# Redesigning a nanobody against a Marinobacter SOS cell division inhibitor

The target is an SOS cell division inhibitor from an unclassified Marinobacter, or possibly one domain of it.

Target sequence: MPLTLEKLDDLNDELRQALVAENWSGFSDLNSLIQPAVEGVMTSLRAGEVSPEAVQERLETLQSLCLEAQGGAERTREEARAALKDIQRNQQATRAYHNVQGGPAG

Starting binder, a 118-residue nanobody: QVQLVEYGGGSVQAGGYLRLSCVASGSISIIVIMGWYRQAPGKERELVASITRGGTTRYADSVKGRFTISRDNAKNTVYLQMNSLKPEDTAVYYCAAVLGYDTDEEYWGQGTQVTVSS

Predicted starting complex, target first:
């Protein structure tokens, strides 16, 4: 497993721990790490080092955690909303790579 | 410009225990993964245990149930509690750290000798 994917898995675990503990300031601190962690995984995807399926799975987990956090403190909710927009863009990009790798590019 | 220093190596009799620690210092960004590797004479370096910033651990099969890895994120320190030591655990133990999320920046310590006599 590439290090970028392992790092995203760890971020998901940290977000989950903060969510379960209702540690909204801790969740908010982690929000700033989402963009670099996703960019790292997308770099690995572009290099062919990870499958689109593995990336999509992690992005779906991340999305689920951020959606649940929207019920927390207002500041945490706003940061989670911004992260969700970025995740949704990368989910669409990941699906596009799957289509390109599965057939001739048109 | 990150420096890793291992502590706690030494000699012990089989069945004994040791506790290793490794302290990271310098211009440290976030350390996402810390771990311990070992290399015995004539063998390849192998992963012993690793722990992520969030606490997820991995262990080599040969040490499961005997070794425990932990970390203190505030001190940038990783520990390896080694119980029920065997002569085959004799090796140089190296600390390693992976920094950042969008790079594979990796740092290594100089190693500490662990010797287990029968």
């Amino acid at each position: 497993m590439p290090l970028t994917l392992e790092k995203l898995d760890d971020l998901n675990d940290e977000l989950r721990q903060a969510l379960v503990a209702e540690n909204w300031s801790g969740f908010s601190d982690l929000n700033s790490l989402i963009q670099p962690a996703v960019e790292g995984v997308m770099t690995s995807l572009r290099a062919g080092e990870v499958s689109p399926e593995a990336v999509q799975e992690r992005l779906e987990t991340l999305q689920s955690l951020c959606l649940e956090a929207q019920g927390g403190a207002e500041r945490t909710r706003e940061e989670a909303r911004a992260a969700l927009k970025d995740i949704q863009r990368n989910q669409q990009a990941t699906r596009a790579y799957h289509n390109v790798q599965g057939g001739p590019a048109g | 410009q990150v420096q890793l220093v291992e502590y706690g190596g030494g000699s012990v009799q089989a069945g004994g225990y040791l506790r290793l620690s490794c302290v990271a210092s310098g211009s440290i960004s976030i350390i996402v993964i810390m771990g311990w590797y070992r290399q015995a004479p004539g063998k390849e370096r192998e992963l012993v245990a690793s722990i992520t910033r969030g606490g997820t651990t991995r262990y080599a099969d040969s040490v499961k149930g005997r070794f425990t890895i932990s970390r203190d994120n505030a001190k940038n320190t990783v520990y390896l509690q080694m119980n029920s030591l065997k002569p085959e655990d004799t090796a140089v133990y190296y600390c390693a750290a992976v920094l950042g999320y969008d790079t594979d920046e990796e740092y290594w310590g100089q190693g500490t000798q662990v010797t287990v006599s029968s």

Residues are numbered sequentially along each chain, without an antibody numbering scheme. All structures and outcomes here are computed, so every statement about binding is a prediction, not a measurement.

The site centers on a helix near the target's N-terminus, where acidic Glu6, Asp10, Asp13 and Glu14 accompany basic Lys7. Leu3 and Leu33 offer hydrophobic surface nearby. The starting binder meets this site with all three binding loops: CDR1 lies against Glu6, Lys7 and Leu33, CDR2 makes polar contacts along the acidic stretch, and CDR3 reaches Leu3, Lys7 and the region from Leu33 to Ala37.

Each round alters the working design, the best one so far, and is judged against it. Changes are always to the binder.

## Round 1: Asp102Arg

Asp102Arg reverses the charge of a CDR3 residue that rests against the target's Pro36. The variant is predicted to bind less tightly than the working design and is set aside. It has no reliable modeled placement, and the old contact alone does not explain the loss.

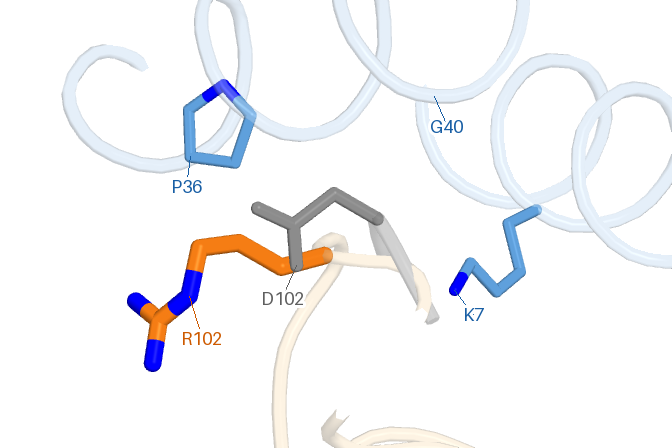
Asp102Arg near the target's Lys7, Pro36 and Gly40, with the old side chain gray, the new one orange and target residues blue. The close-ups each come from a single predicted structure, whose polar contacts are dashed; the description keeps to bonds found in a majority of the models.

## Round 2: Arg53His

Arg53His replaces a CDR2 arginine that lies against the target's Glu14 and forms a salt bridge with it. In the modeled complex, the variant binds less favorably and is dropped. Its position on the target is uncertain. Histidine is shorter and mostly uncharged, so it probably cannot sustain the bridge.

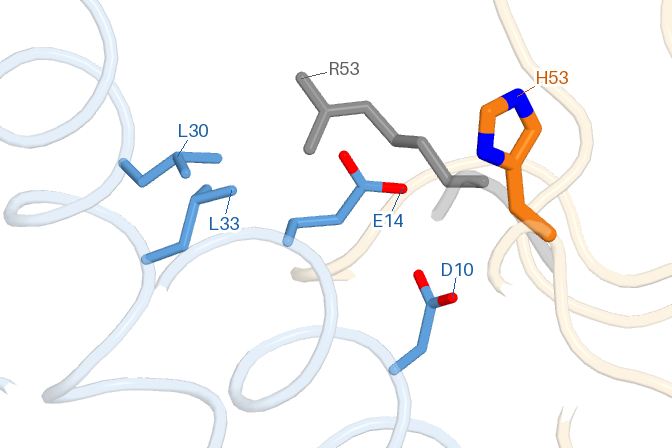
Arg53His with the target's Asp10, Glu14, Leu30 and Leu33.

## Round 3: Arg53Lys + Tyr101Lys

This round puts lysine in place of both Arg53, the partner of the target's Glu14, and Tyr101, which spans the target's Lys7, Leu33, Pro36 and Ala37. Carrying both changes, the binder is expected to interact more weakly, and neither is kept.

No dependable arrangement emerges. Lysine preserves the charge at position 53, but at 101 it removes a broad aromatic surface and may repel the target's Lys7. Either change could be responsible.

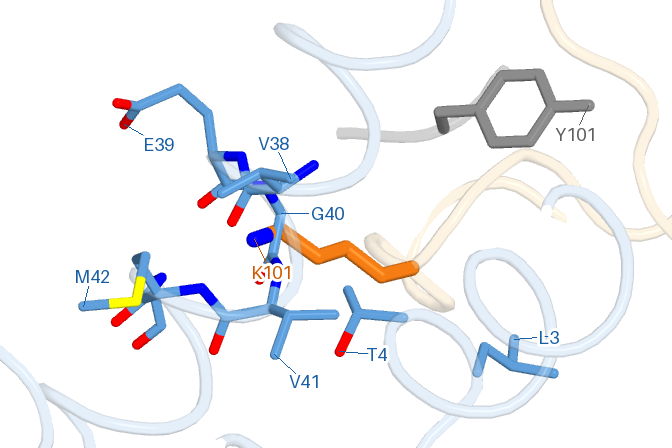
Tyr101Lys overlaid on the earlier pose, with target residues including Leu3, Thr4 and Val38 to Thr43.

## Round 4: Arg53Gln + Asp104Glu

Arg53Gln neutralizes the partner of the target's Glu14, while Asp104Glu lengthens a CDR3 residue that only grazes the target's Leu3, Thr4 and Lys7. Predicted affinity is lower, so the working design stands. The model cannot place the variant with confidence. Losing the salt bridge is a plausible cause, though Asp104Glu may contribute.

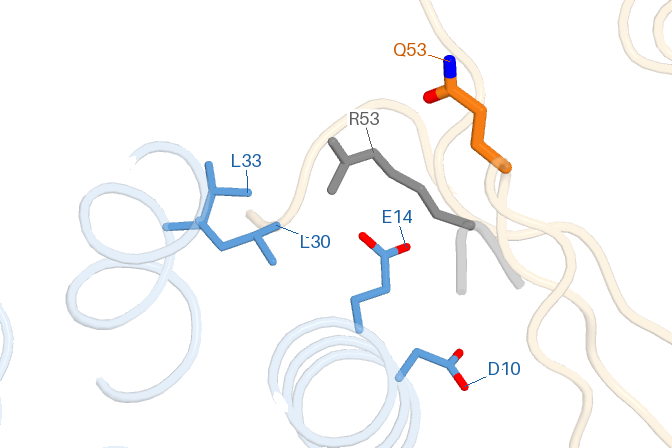
Arg53Gln with the target's Asp10, Glu14, Leu30 and Leu33.

## Round 5: Val32Met + Gly54Lys

Val32 in CDR1 sits against the target's Lys7, and Gly54 in CDR2 hydrogen-bonds to the target's Asp10 through its backbone. The Val32Met + Gly54Lys variant is predicted to bind less tightly and is discarded. Its binding geometry is unresolved. Both changes add bulk, and replacing glycine may restrict the loop's backbone, but their effects cannot be separated.

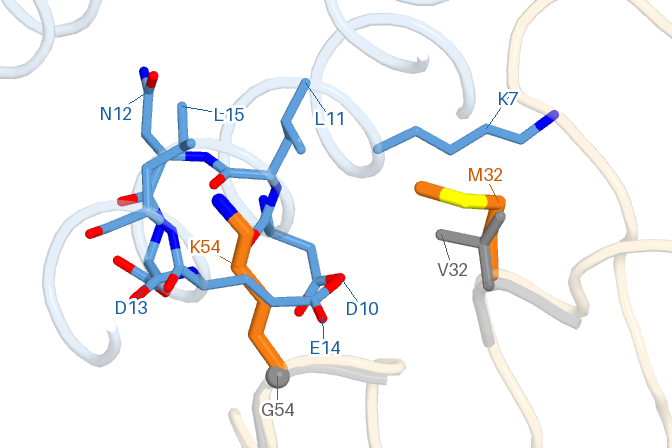
Val32Met + Gly54Lys overlaid on the earlier pose, with the target's Lys7 and Asp10 to Leu15.

## Round 6: Ile30Glu + Ile33Leu

Both changes fall in CDR1, where Ile30 contacts the target's Leu33 and Ile33 contacts the target's Glu6. Modeled binding is less favorable, and the pair is not adopted. There is no trustworthy pose to inspect. Glutamate is a poor chemical match for the target's leucine, and the different branching at position 33 could also matter.

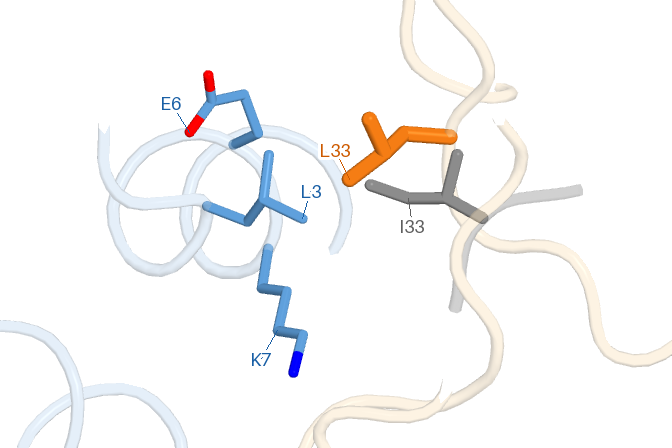
Ile33Leu with the target's Leu3, Glu6 and Lys7.

## Round 7: Ile33Val + Glu106Asp

Each change trims one carbon, from Ile33 beside the target's Glu6 and from Glu106, a CDR3 residue with no persistent target contact. Carrying both, the binder forms a stronger predicted interaction and becomes the working design.

The binder shifts on the target. Val33 meets the target's Leu3 as well as Glu6, and Asp106 touches Pro2 and forms a salt bridge with Lys7. The binder's framework Tyr37 now contacts the target's Pro2 and hydrogen-bonds to the backbone of Leu3. Val32 moves from the target's Lys7 to Asp10, while Ile30 loses the target's Leu33 and Thr52 loses its hydrogen bond to Asp10. The new bridge and framework contacts plausibly outweigh these losses, but the credit belongs to the pair.

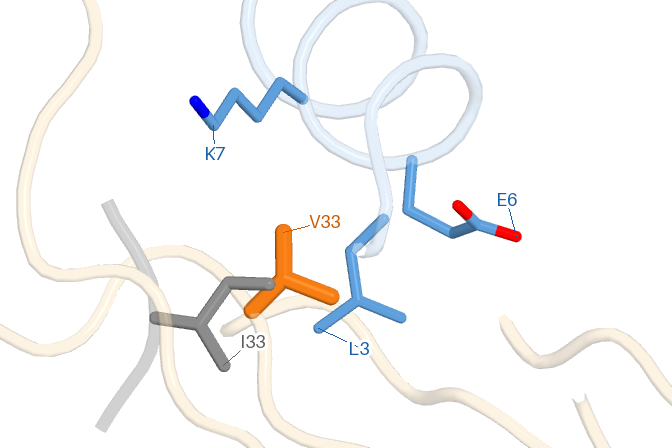
Ile33Val with the target's Leu3, Glu6 and Lys7.

## Round 8: Arg58Val + Asp102Arg

The binder's Arg58, in CDR2, forms a salt bridge with the target's Glu6 but lies close to a like charge, the target's own Arg58. Asp102 now only brushes the target's Pro36. Computed affinity following Arg58Val + Asp102Arg is higher, and both changes are carried forward.

Val58 makes only faint contact with the target's Asp9 and Arg58, and Arg102 hydrogen-bonds through its backbone to Lys7. The pose shifts again: the binder's Tyr37 and Arg45 settle against the target's Met1, and Tyr37 hydrogen-bonds to Glu6, giving up Pro2 and the Leu3 backbone. Val33 also leaves the target's Leu3. Relieved repulsion and the new framework fit may explain the gain. Asp102Arg was unfavorable alone in round 1, so its effect appears to depend on context.

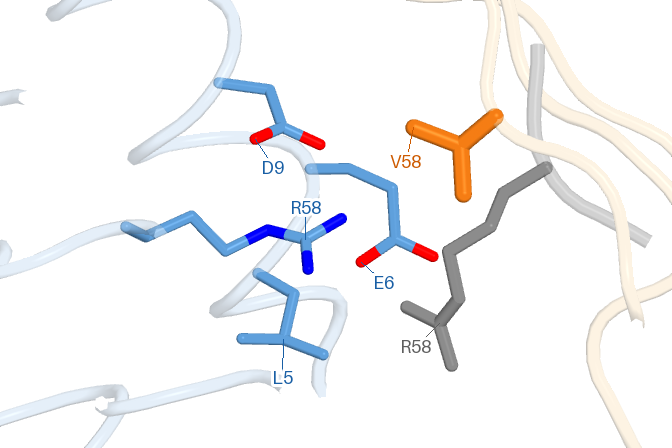
Arg58Val with the target's Leu5, Glu6, Asp9 and Arg58.

## Round 9: Gly54Glu

Gly54 now lies at the fringe of the interface, just within reach of the target's Asp13 and Gln17. The Gly54Glu variant is predicted to bind far less tightly and is set aside. No convincing complex is found. Added negative charge beside the acidic helix may be unfavorable in this setting, as may the loss of glycine's flexibility.

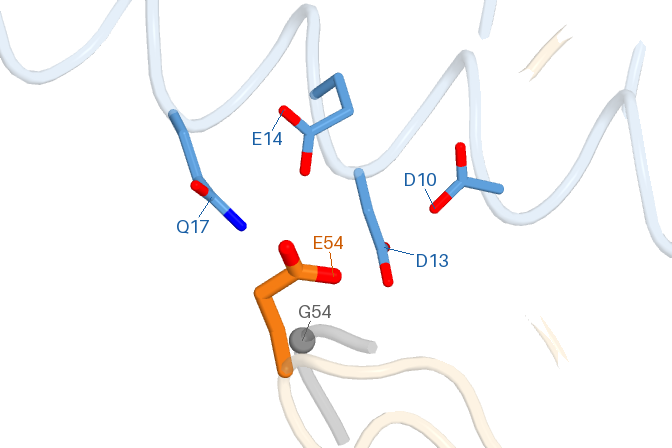
Gly54Glu overlaid on the earlier pose, with the target's Asp10, Asp13, Glu14 and Gln17.

## Round 10: Thr52Gln + Asp106Ala

Thr52 nestles against the target's Asp9 and Asp10 and hydrogen-bonds to Asp13. Asp106 touches the target's Leu3 and pairs with Lys7. In the model, Thr52Gln + Asp106Ala binds far less favorably and is dropped, with no well-defined placement. Alanine cannot form the salt bridge, and glutamine may be too long for threonine's niche; either could account for the decline.

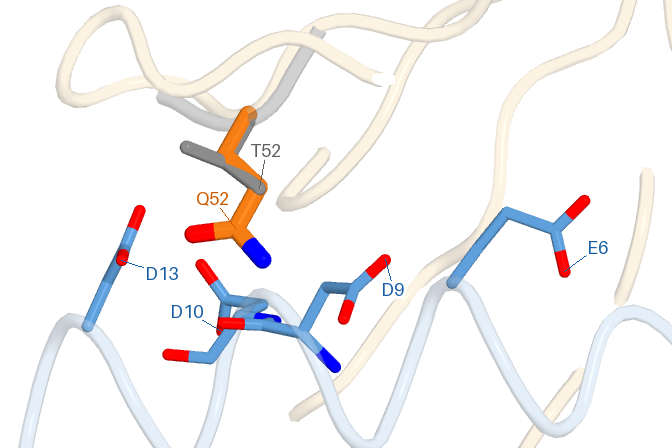
Thr52Gln overlaid on the earlier pose, with the target's Glu6, Asp9, Asp10 and Asp13.

## Round 11: Val33Leu + Arg53Leu

Leucine replaces Val33, which contacts the target's Glu6, and Arg53, which now bridges to both Asp10 and Glu14. Carrying these changes, the binder has a much weaker predicted interaction, and neither is retained. The pose is uncertain. A hydrophobic residue at 53 would leave the target's acids without that partner, and leucine may fit poorly at 33.

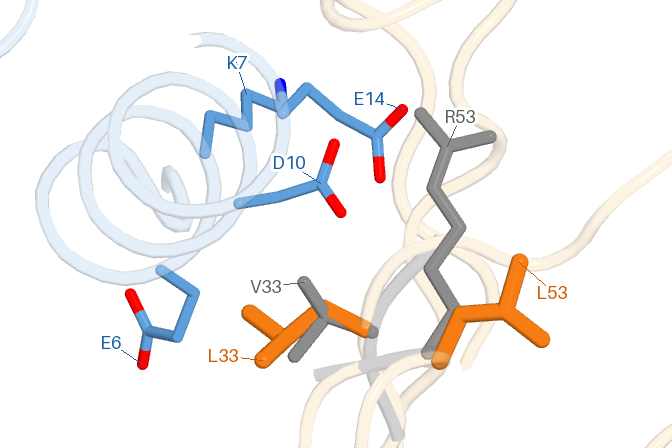
Val33Leu + Arg53Leu overlaid on the earlier pose, with the target's Glu6, Lys7, Asp10 and Glu14.

## Round 12: Val32Arg

Val32Arg puts a long, positive side chain where valine rests against the target's Asp10. Predicted affinity is higher, and the variant becomes the working design.

Arg32 keeps that contact and adds salt bridges to the target's Asp10 and Glu14. The binder's Arg53 retains its bridge to Glu14 but loses its packing there and its bridge to Asp10, from which Thr52 also withdraws. This lone change can take the credit, most likely because arginine complements a charge that valine could only touch.

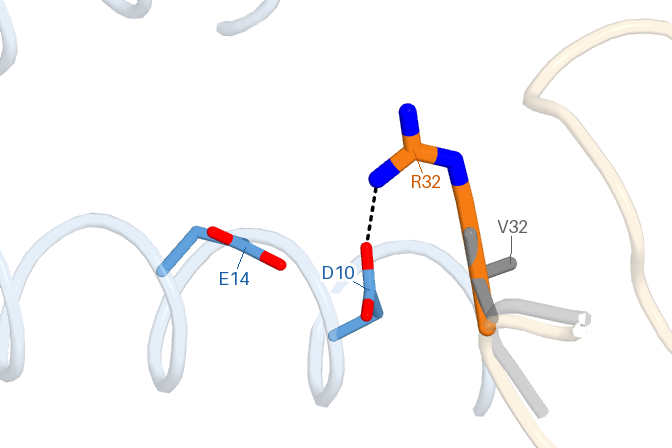
Val32Arg with the target's Asp10 and Glu14.

## Round 13: Gly54Glu + Thr103Val

Gly54 skims the target's Asp13 and Gln17, and Thr103 in CDR3 is in marginal contact with the target's Lys7. The Gly54Glu + Thr103Val variant is expected to bind far less tightly and is discarded. It cannot be positioned reliably. Gly54Glu alone behaved similarly in round 9, so this says little about Thr103Val.

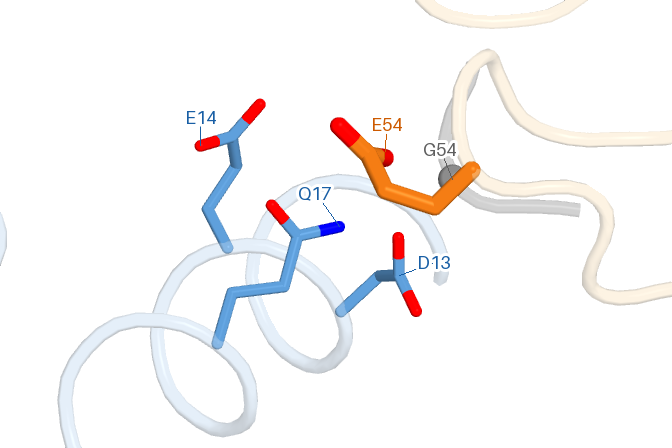
Gly54Glu overlaid on the earlier pose, with the target's Asp13, Glu14 and Gln17.

## Round 14: Gly54Glu + Val58Arg

Both CDR2 positions make only glancing contacts, Gly54 with the target's Asp13 and Gln17, and Val58 with the target's Asp9 and Arg58. The modeled variant binds about as favorably as the working design, which stays in place.

Glu54 lies against the target's Gln17 and hydrogen-bonds to it. The restored arginine contacts and bridges to the target's Asp9 and also bridges to Glu57, but presses against the target's like-charged Arg58. Glutamate can therefore be accommodated at 54, perhaps because the arginine offsets its charge or steadies the loop.

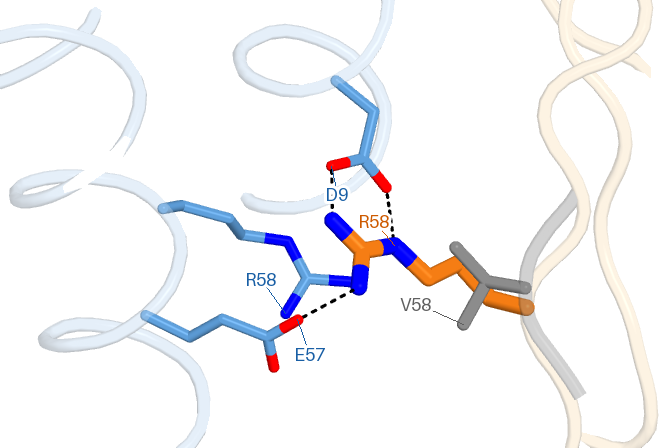
Val58Arg with the target's Asp9, Glu57 and Arg58.

## Round 15: Val58Arg + Leu99Val

Val58Arg, at the edge of the target's Asp9 and Arg58, is joined by a change at Leu99, a CDR3 residue with no lasting target contact. The predicted interaction roughly matches that of the working design, and the changes are not adopted.

Val99 also stays clear of the target. The arginine again bridges to the target's Asp9 and Glu57 while approaching the target's Arg58, so attraction and repulsion may roughly cancel. This also cautions against crediting round 8 to valine alone.

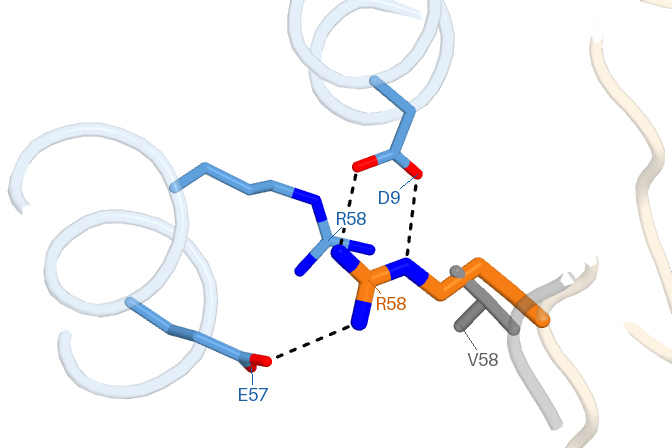
Val58Arg with the target's Asp9, Glu57 and Arg58.

## Round 16: Arg53Tyr + Gly54Val

These changes replace Arg53, still paired with the target's Glu14, and Gly54, on the margin of Asp13 and Gln17. Computed affinity is far lower, and the working design is unchanged. The model settles on no clear complex. Tyrosine cannot supply the positive charge, and branched valine may strain the loop.

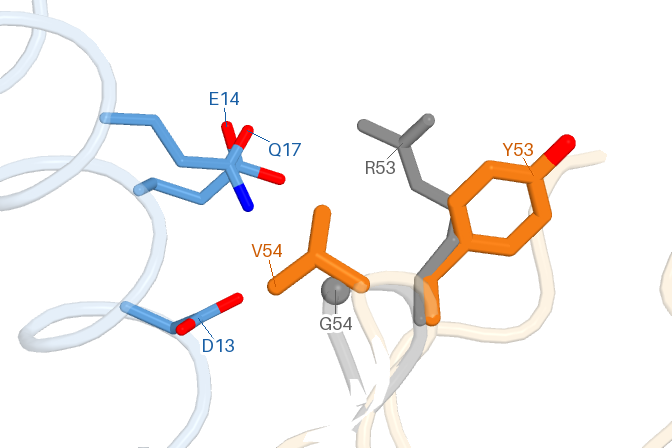
Arg53Tyr + Gly54Val overlaid on the earlier pose, with the target's Asp13, Glu14 and Gln17.

## Round 17: Ala96Phe + Asp106Arg

Ala96Phe enlarges a CDR3 residue that grazes the target's Leu3, and Asp106Arg reverses the charge of one that contacts Leu3 and bridges to Lys7. The variant is predicted to bind far less tightly and is set aside.

The binder adopts a different pose, with both new side chains against the target's Val20. Repulsion from the target's Lys7, crowding at Leu3, or both may have displaced it.

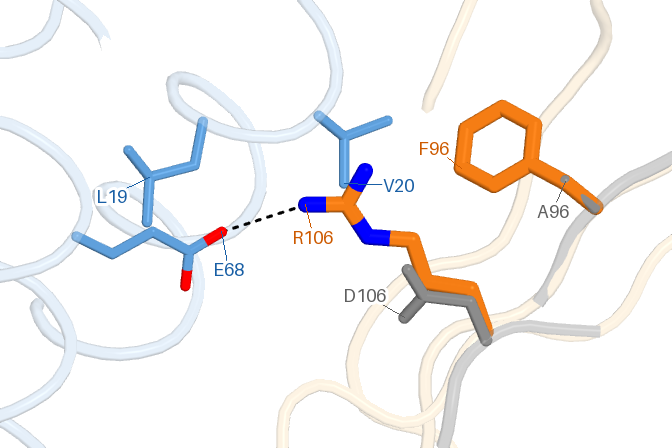
Ala96Phe + Asp106Arg with the old binder overlaid on the new pose, near the target's Leu19, Val20 and Glu68.

## Round 18: Gly54Glu + Leu99Val

Gly54 borders the target's Asp13 and Gln17, while Leu99 has no stable target contact. In the model, Gly54Glu + Leu99Val binds far less favorably and is dropped. Its placement remains in doubt. Leu99Val was tolerated in round 15, which points toward Gly54Glu, tolerated only alongside Val58Arg.

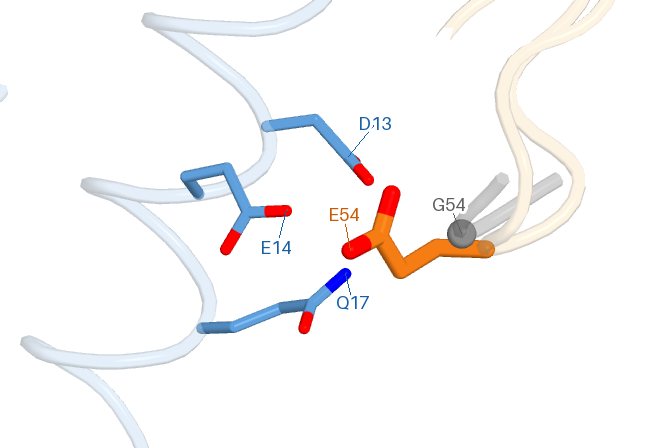
Gly54Glu overlaid on the earlier pose, with the target's Asp13, Glu14 and Gln17.

## The resulting design

The best design comes from round 12 and carries Val32Arg + Ile33Val + Arg58Val + Asp102Arg + Glu106Asp. It is predicted to bind far better than the starting binder, with moderate confidence in the modeled interface.

Final sequence: QVQLVEYGGGSVQAGGYLRLSCVASGSISIIRVMGWYRQAPGKERELVASITRGGTTVYADSVKGRFTISRDNAKNTVYLQMNSLKPEDTAVYYCAAVLGYRTDEDYWGQGTQVTVSS

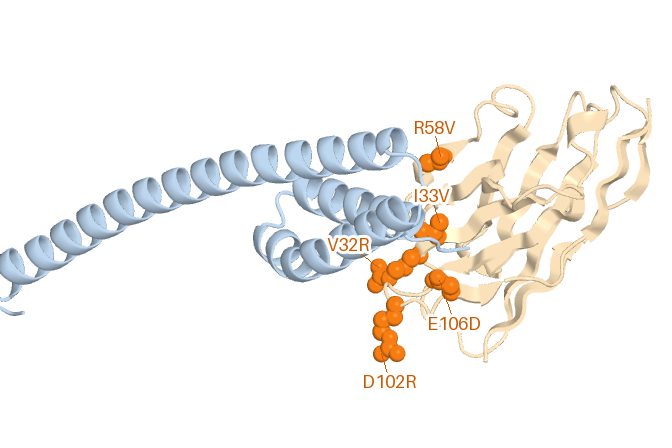
The whole final complex, with the target pale blue, the binder pale orange and side chains that differ from the start as orange spheres.

## What this target wants from a binder

The predictions favor charges matched locally to the target's N-terminal helix. Arginines at binder positions 32 and 53 serve the target's Asp10 and Glu14, while a short acid at 106 meets Lys7. Small hydroxyl-bearing Thr52 and Thr56 hydrogen-bond to the target's Asp13, and the backbone of Arg102 bonds to Lys7.

Close packing completes the modeled interface. The binder's compact Val33 fits against the target's Glu6, Val98 against Leu3 and Lys7, and aromatic Tyr101 against Lys7 and Leu33 while hydrogen-bonding to Asp10. The framework participates too: Tyr37, Arg45 and Trp108 cover the target's Met1, Tyr37 and Trp108 reach Leu3, and Tyr37 bonds to Glu6.

The predictions argue against replacing Arg53 or Asp106 and against leucine at 33, although most of that evidence comes from paired changes. Glycine is the safest choice at 54, where glutamate is tolerated only with arginine at 58. Position 58 itself accepts valine or arginine, probably because it faces mixed charges, and extra salt bridges there bring no predicted gain.